Substitutions in a nanobody directed at HigA

The target is the putative killer suppression protein HigA from Alphaproteobacteria.

Target sequence: MLVSYATTKLLKLCTTQQKLVKAFGKPCAEEIEDRITTLMAMPTLGDIPIYPPERRHKLDGRRKGQWAVEAHGGVRICLVPANTPLPRCADGSVDLTLVTEVEIVFVGDYHGES

Starting nanobody, numbered sequentially along the chain: EVQLVESGGGLVQPGGSLRLSCAASGFTFLISVFAWFRQAPGKEREGVSGIIPAAGSTYYADSVKGRFTISSDNAKNTVYLQMNSLRPEDTAVYYCARSYIVGGRTDLFENADYWGKGTLVTVSS

Predicted starting complex, target first:
Amino acid sequence: MLVSYATTKLLKLCTTQQKLVKAFGKPCAEEIEDRITTLMAMPTLGDIPIYPPERRHKLDGRRKGQWAVEAHGGVRICLVPANTPLPRCADGSVDLTLVTEVEIVFVGDYHGES
Amino acid sequence: EVQLVESGGGLVQPGGSLRLSCAASGFTFLISVFAWFRQAPGKEREGVSGIIPAAGSTYYADSVKGRFTISSDNAKNTVYLQMNSLRPEDTAVYYCARSYIVGGRTDLFENADYWGKGTLVTVSS
């Protein structure tokens, strides 16, 4: 998929191994890179596994309309579909099988403030 | 430190071929987007071709479609530009760059944050 970033800071964090290791430690940094590699390699968001290691899932609450993939230690990569217009099923939900573009909006631990 | 090092430029006759190489280091290659740009004397720098190594997806400017082929060797952190059927108007300094997309969908040639020093390609009889 085409992967974009919400900010330049997030781009530089995700694409610089030394910055990822400093922020998350080596095992988590490697898993974040592996998840981003999978996001880029797969044709659609629907092709990202809902089972381990990715555990792609829809978010709710403050992150309604976002999806996550999981990395090491409860760290998540939060995504928004970036296709314009957003592809939808007949029921009005986003059709993940037609989402070819995603934007990374957050990388971090939900339970951590680091 | 980030480095992009181009090689393979030179002098070639019209209709000839060259292969450019770009060796990348200091950032994660596989999750990056790469592009070739060129700048002819007295002209603005223009996008030529782009690649997403993780996907193998390729992009071309209309002026080079069918003549140029971009590829990558992910094990060597290297991007290639195979230039065939070269014309005098292809004469330029060719730059390897890391391109990126921030703040929504944009052209792959719109933003780049790391640049090589360039390699000169001259096409003349």

All structures and outcomes here are computed predictions, not laboratory measurements.

In step 1, A54M+L108R is predicted to reduce affinity relative to the starting design. Binder Ala54, in CDR2, packs against target Thr37 and Met40, and methionine extends that contact to Ala41. Position 108, in CDR3, makes no lasting contact as leucine or arginine. The extra reach brings no net benefit, though neither substitution can be blamed alone. The starting sequence remains the working design.

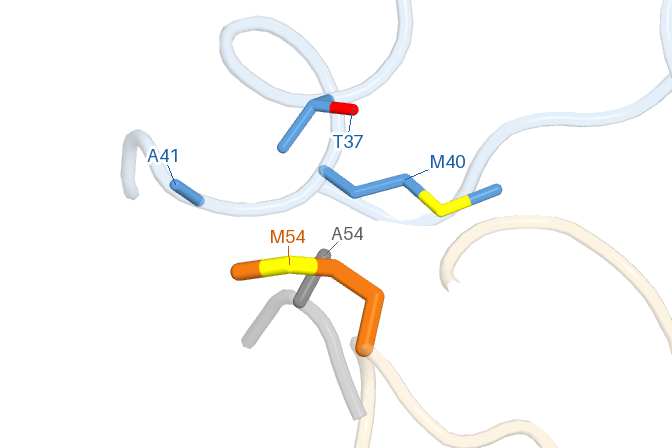
A54M beside target Thr37, Met40 and Ala41, with the old side chain gray, the new one orange and target residues blue. Only one of the repeated predictions is pictured each time, with dashes for its possible hydrogen bonds; the text goes by what most predictions agree on, which may be fewer bonds.

In step 2, V33T+G103Q seems to hurt predicted binding. In CDR1, Thr33 grazes target Met40, where valine had no stable contact. In CDR3, Gln103 keeps glycine's backbone hydrogen bond with target Tyr5 and adds one from its backbone to target Glu103. However, binder Thr28 stops packing against target Glu33, which may offset these gains. The pair is dropped.

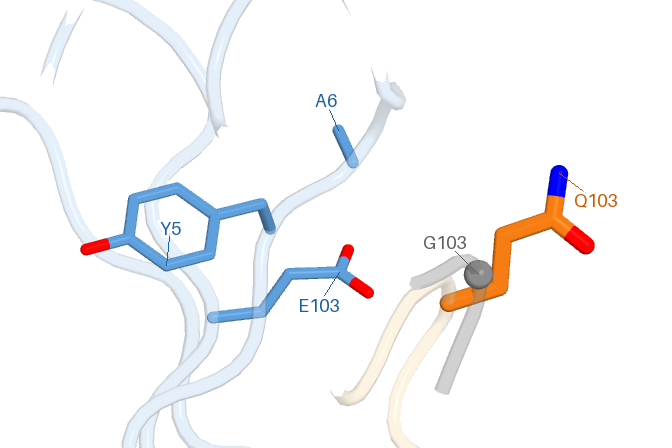
G103Q with target Tyr5, Ala6 and Glu103.

In step 3, T28W+I101T leaves the modelled binder about as sticky as before. Tryptophan in CDR1 retains threonine's contacts with target Thr15 and Glu33 and spreads over Thr16, Gln17, Leu20, Val21 and Ala29. In CDR3, Ile101 packs on target Ser4 and forms a backbone hydrogen bond with Tyr5, whereas threonine only brushes them. A gain at one site may cancel a loss at the other. The working design is unchanged.

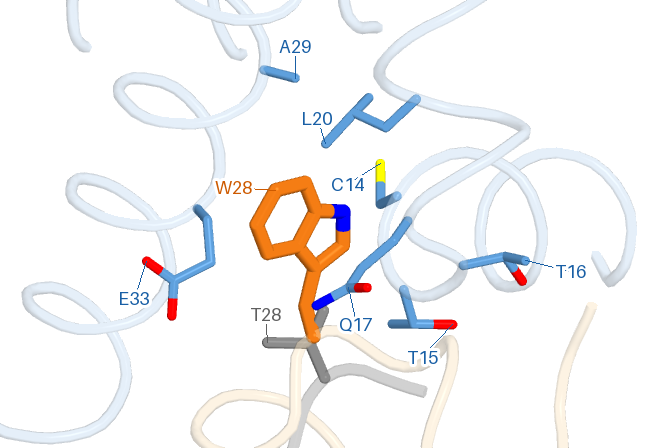
T28W with target residues including Thr15, Gln17, Leu20 and Glu33.

In step 4, incorporating D113M is expected to reduce affinity sharply. Asp113, in CDR3, lightly touches target Leu11 and Lys12. Methionine packs on Leu11, and binder Arg98 gains packing on target Thr15, but binder Thr28 loses its backbone hydrogen bond with Thr15 and binder Ile31 loses target Met40. A negative charge near Lys12 may help position the nanobody. Aspartate stays.

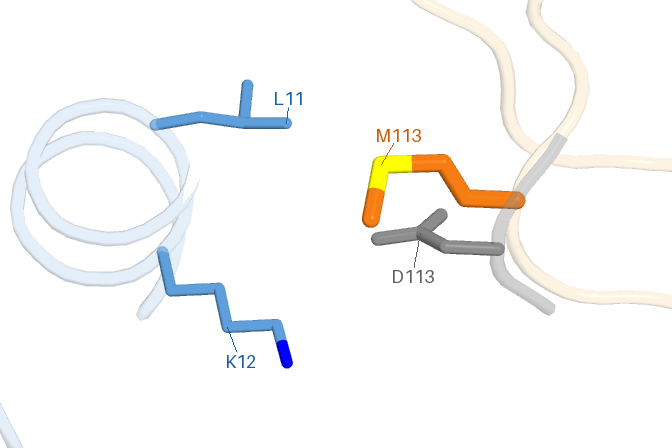
D113M with target Leu11 and Lys12.

In step 5, R98H is predicted to enhance affinity. Arg98, at the base of CDR3, hydrogen-bonds to target Thr15, while histidine packs against it. A compact, largely neutral ring plausibly suits this spot better than a long, charged chain that is costly to remove from water. R98H enters the working design.

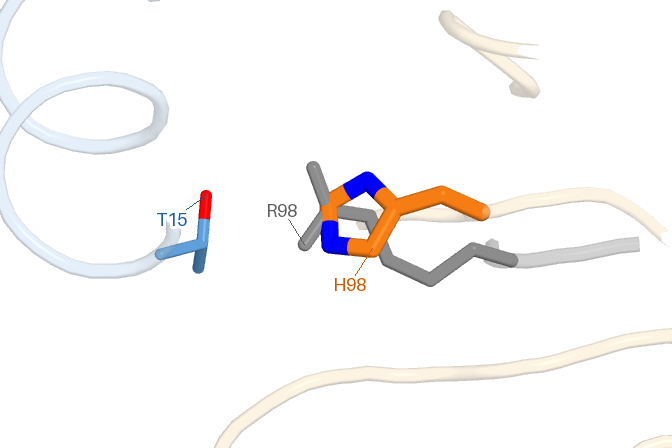
R98H with target Thr15.

In step 6, S32G seems to hurt predicted binding badly. Ser32, in CDR1, makes only glancing contact with target Thr15, yet the glycine variant cannot be placed reliably on the target. So slight a contact does not explain the result; glycine may make the loop too flexible. Serine is retained.

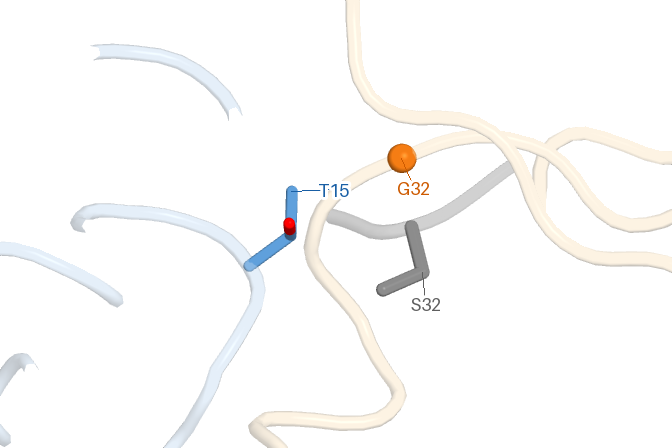
S32G overlaid on the earlier pose, with target Thr15.

In step 7, I101F renders the modelled binder stickier. In the working design, binder Ile101 now packs on target Leu2 and Ser4, and phenylalanine has the same partners. Its broad ring may cover this stretch of strand more fully. F101 joins H98 in the working design.

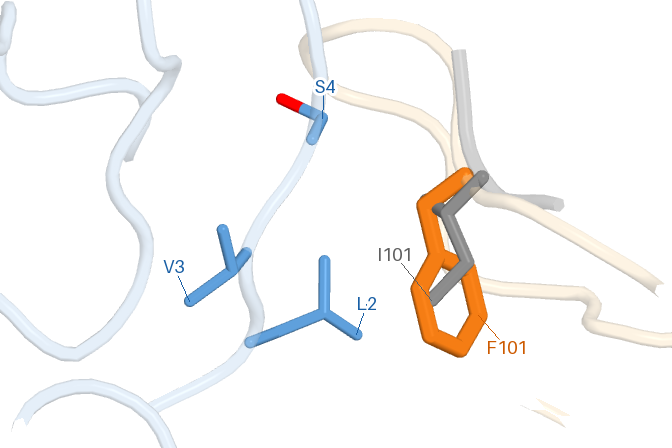
I101F with target Leu2, Val3 and Ser4.

In step 8, incorporating A54L is expected to lower affinity greatly. Leucine meets target Thr37 and Met40 just as alanine does, but contacts shift elsewhere. Binder Phe27 gains a backbone hydrogen bond to target Gln17, and binder Ile31 loses target Glu33. Binder Asp113 trades a salt bridge with target Lys12, present in the working design, for packing on Leu11. The added bulk probably nudges the whole nanobody out of position. Alanine stays.

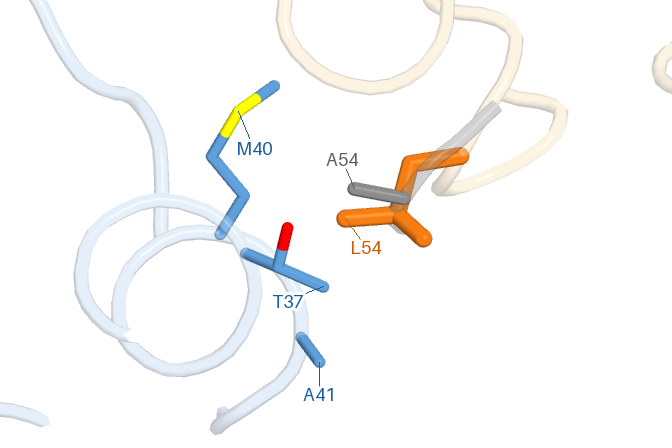
A54L with target Thr37, Met40 and Ala41.

In step 9, G26S is predicted to reduce affinity severely. Gly26, in CDR1, forms a backbone hydrogen bond with target Gln17, and the serine variant has no dependable binding pose. Glycine can adopt backbone angles that other residues disfavor, and this bond may require them. The substitution is discarded.

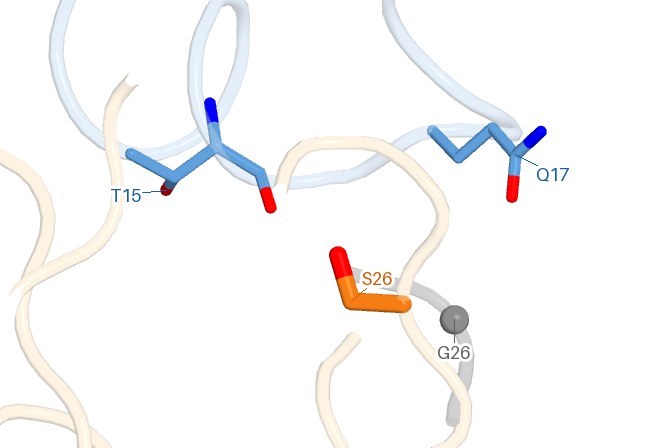
G26S overlaid on the earlier pose, with target Thr15 and Gln17.

In step 10, A54L+A55I seems to hurt predicted binding. Leu54 again packs on target Thr37 and Met40. Its CDR2 neighbor Ala55 skims target Met40 and Ala41, while isoleucine skims only Met40. Binder Val2 gains target Thr16, but binder Asp113 again exchanges its Lys12 salt bridge for packing on Leu11, suggesting a similar displacement. The contacts do not show why the penalty is milder than with A54L alone. Both alanines remain.

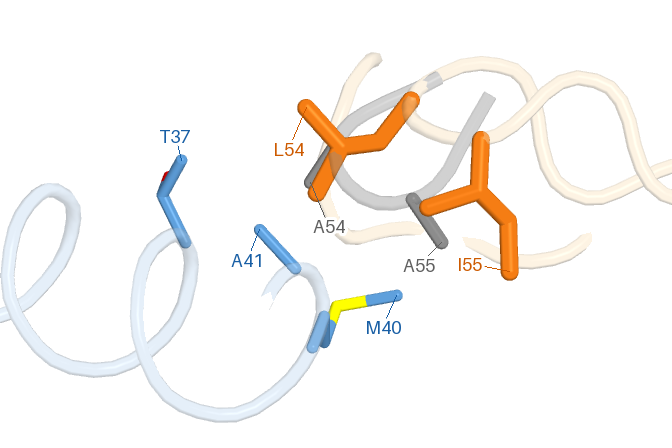
A54L+A55I with target Thr37, Met40 and Ala41.

In step 11, S32P makes the modelled binder far less sticky. As with glycine, serine's light touch on target Thr15 gives way to an uncertain pose. Proline restricts the backbone where glycine frees it, and both remove the hydroxyl, so serine may serve mainly to support the shape of CDR1. It is kept.

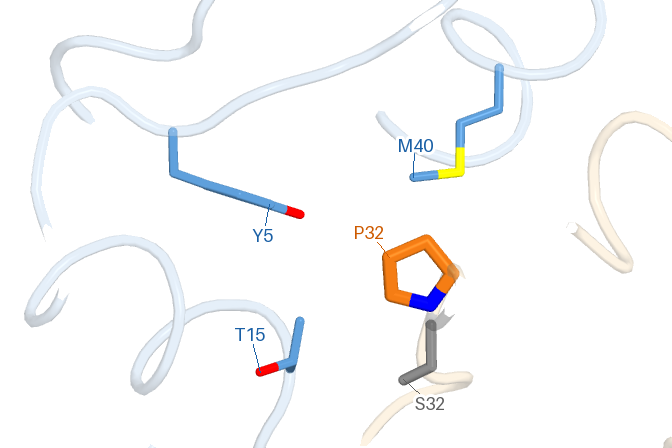
S32P overlaid on the earlier pose, with target Tyr5, Thr15 and Met40.

In step 12, incorporating T28H is expected to cut affinity substantially. Binder Thr28 packs on target Thr15, Gln17 and Glu33, shares a backbone hydrogen bond with Thr15, and hydrogen-bonds to the backbone of Cys14. Histidine forfeits the Cys14 bond, while adding packing on Leu20 and a hydrogen bond to Glu33. Binder Phe27 gains a backbone bond to target Gln17, but the salt bridge from binder Asp113 to target Lys12 disappears. The lost polar contacts may outweigh the new ones. Size alone is an unlikely cause, since tryptophan was tolerated alongside I101T. Threonine stays.

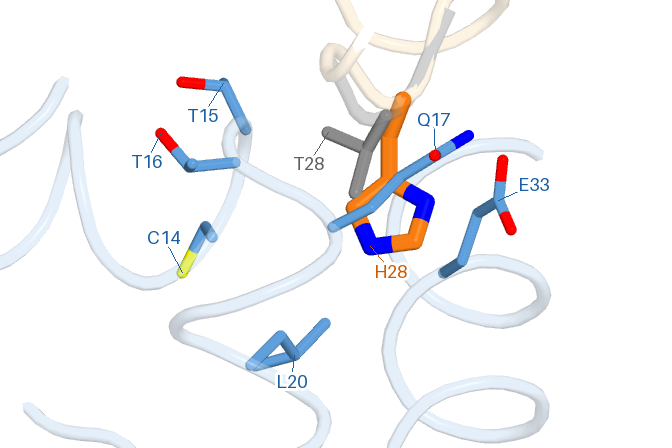
T28H with target residues including Cys14, Thr15, Leu20 and Glu33.

In step 13, Y100M+G103S is predicted to enhance affinity. In CDR3, methionine takes over tyrosine's packing on target Leu11. Binder Gly103 by now only grazes target Ser4 and Glu103, whereas serine makes a backbone hydrogen bond with Tyr5 and a hydrogen bond to the backbone of Ala6. Binder Phe101 also gains a backbone bond with target Tyr5, binder Val102 packs on target Thr7, and binder Thr28 adds a bond to the backbone of target Thr15. CDR3 appears to settle more closely along the target strand, although the credit cannot be divided between the substitutions. Both enter the working design.

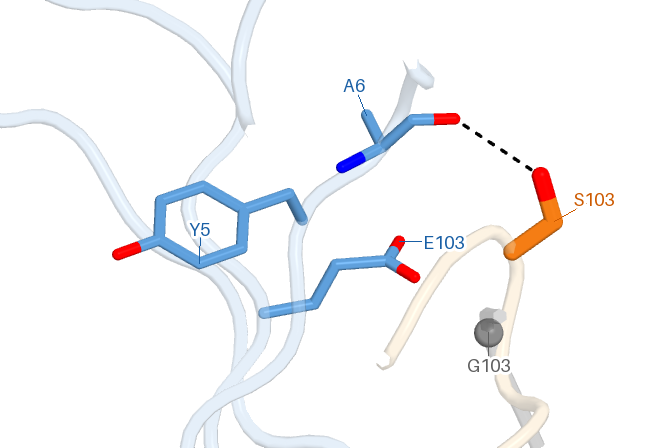
G103S, with the old binder overlaid on the new pose, beside target Tyr5, Ala6 and Glu103.

In step 14, I31D seems to hurt predicted binding severely. Ile31, in CDR1, packs against Glu33, Ile36, Thr37 and Met40 on a target helix, and the aspartate variant finds no reliable pose. It would put a negative charge on a largely nonpolar patch next to another acid, a likely reason for the loss. Isoleucine is retained.

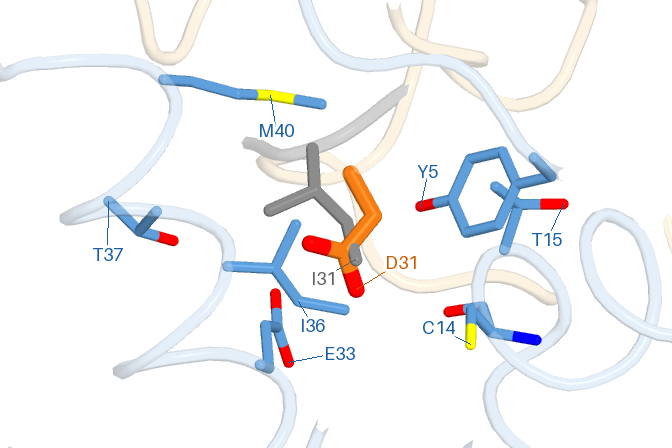
I31D overlaid on the earlier pose, with target residues including Glu33, Ile36, Thr37 and Met40.

In step 15, A54W+S103Y renders the modelled binder much less sticky. Binder Ala54 fits against target Thr37 and Met40, and binder Ser103 bonds to the backbone of target Tyr5 and Ala6. With large aromatic residues at both sites, the complex cannot be modelled with confidence. Crowding is plausible, though either substitution could be responsible. Neither is adopted.

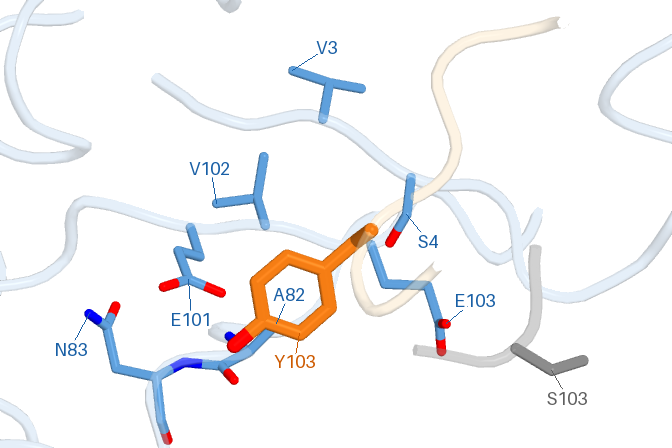
S103Y overlaid on the earlier pose, with target residues including Val3, Ser4 and Glu103.

In step 16, incorporating F27K is expected to reduce affinity steeply. Phe27, in CDR1, scarcely contacts target Thr15 and Gln17, yet lysine leaves the pose unresolved. The contacts offer little explanation, but an aromatic residue here often anchors CDR1 to the nanobody core, a role lysine would fill poorly. Phenylalanine stays.

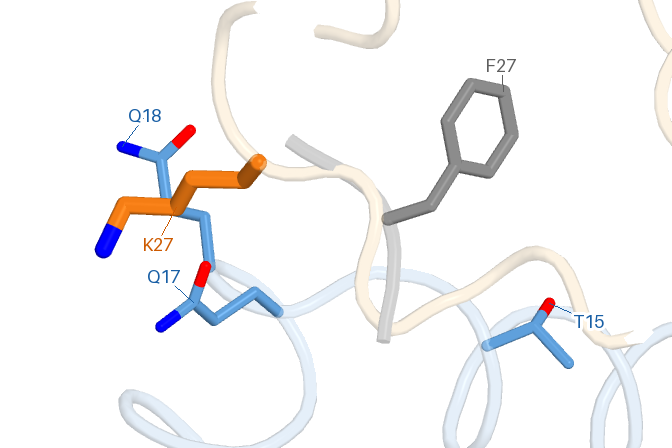
F27K overlaid on the earlier pose, with target Thr15, Gln17 and Gln18.

The best design carries R98H+Y100M+I101F+G103S, all in CDR3. It is predicted to bind far better than the starting nanobody, and its interface is modelled with confidence.

Final sequence: EVQLVESGGGLVQPGGSLRLSCAASGFTFLISVFAWFRQAPGKEREGVSGIIPAAGSTYYADSVKGRFTISSDNAKNTVYLQMNSLRPEDTAVYYCAHSMFVSGRTDLFENADYWGKGTLVTVSS

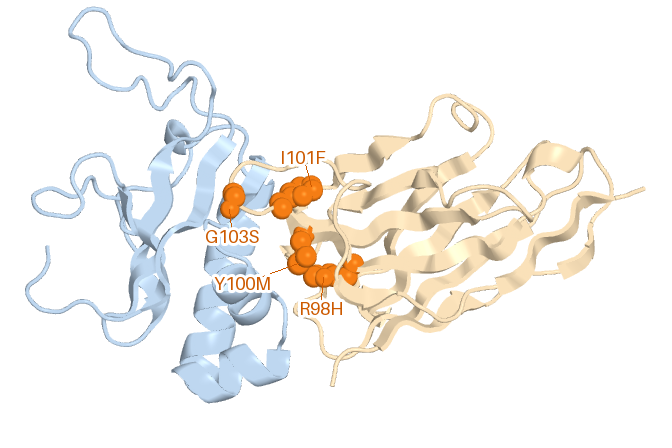
The final complex, with the target pale blue, the binder pale orange and the side chains that differ from the start as orange spheres.

Against this target, the predictions favor a CDR3 that runs along the stretch from Leu2 to Thr7 and pairs its backbone with Tyr5. In the binder, this means an aromatic residue at 101 over target Leu2 and Ser4, and a compact histidine at 98 against target Thr15. Methionine at 100, on target Leu11, and serine at 103, bonding to target Ala6, are favored as a pair. An acidic residue at 113 is preferred near target Lys12.

In CDR1, the predictions favor hydrophobic Ile31 against the target helix bearing Ile36 and Met40, Thr28 bonding to the backbone of target Cys14 and Thr15, and Gly26 beside target Gln17. In CDR2, they favor a small alanine at 54 against target Thr37 and Met40. They disfavor bulk at binder position 54, charge at 27 or 31, and glycine or proline at 32. Residues that hardly touch the target can still be important, and a larger side chain with more contacts does not by itself improve predicted binding.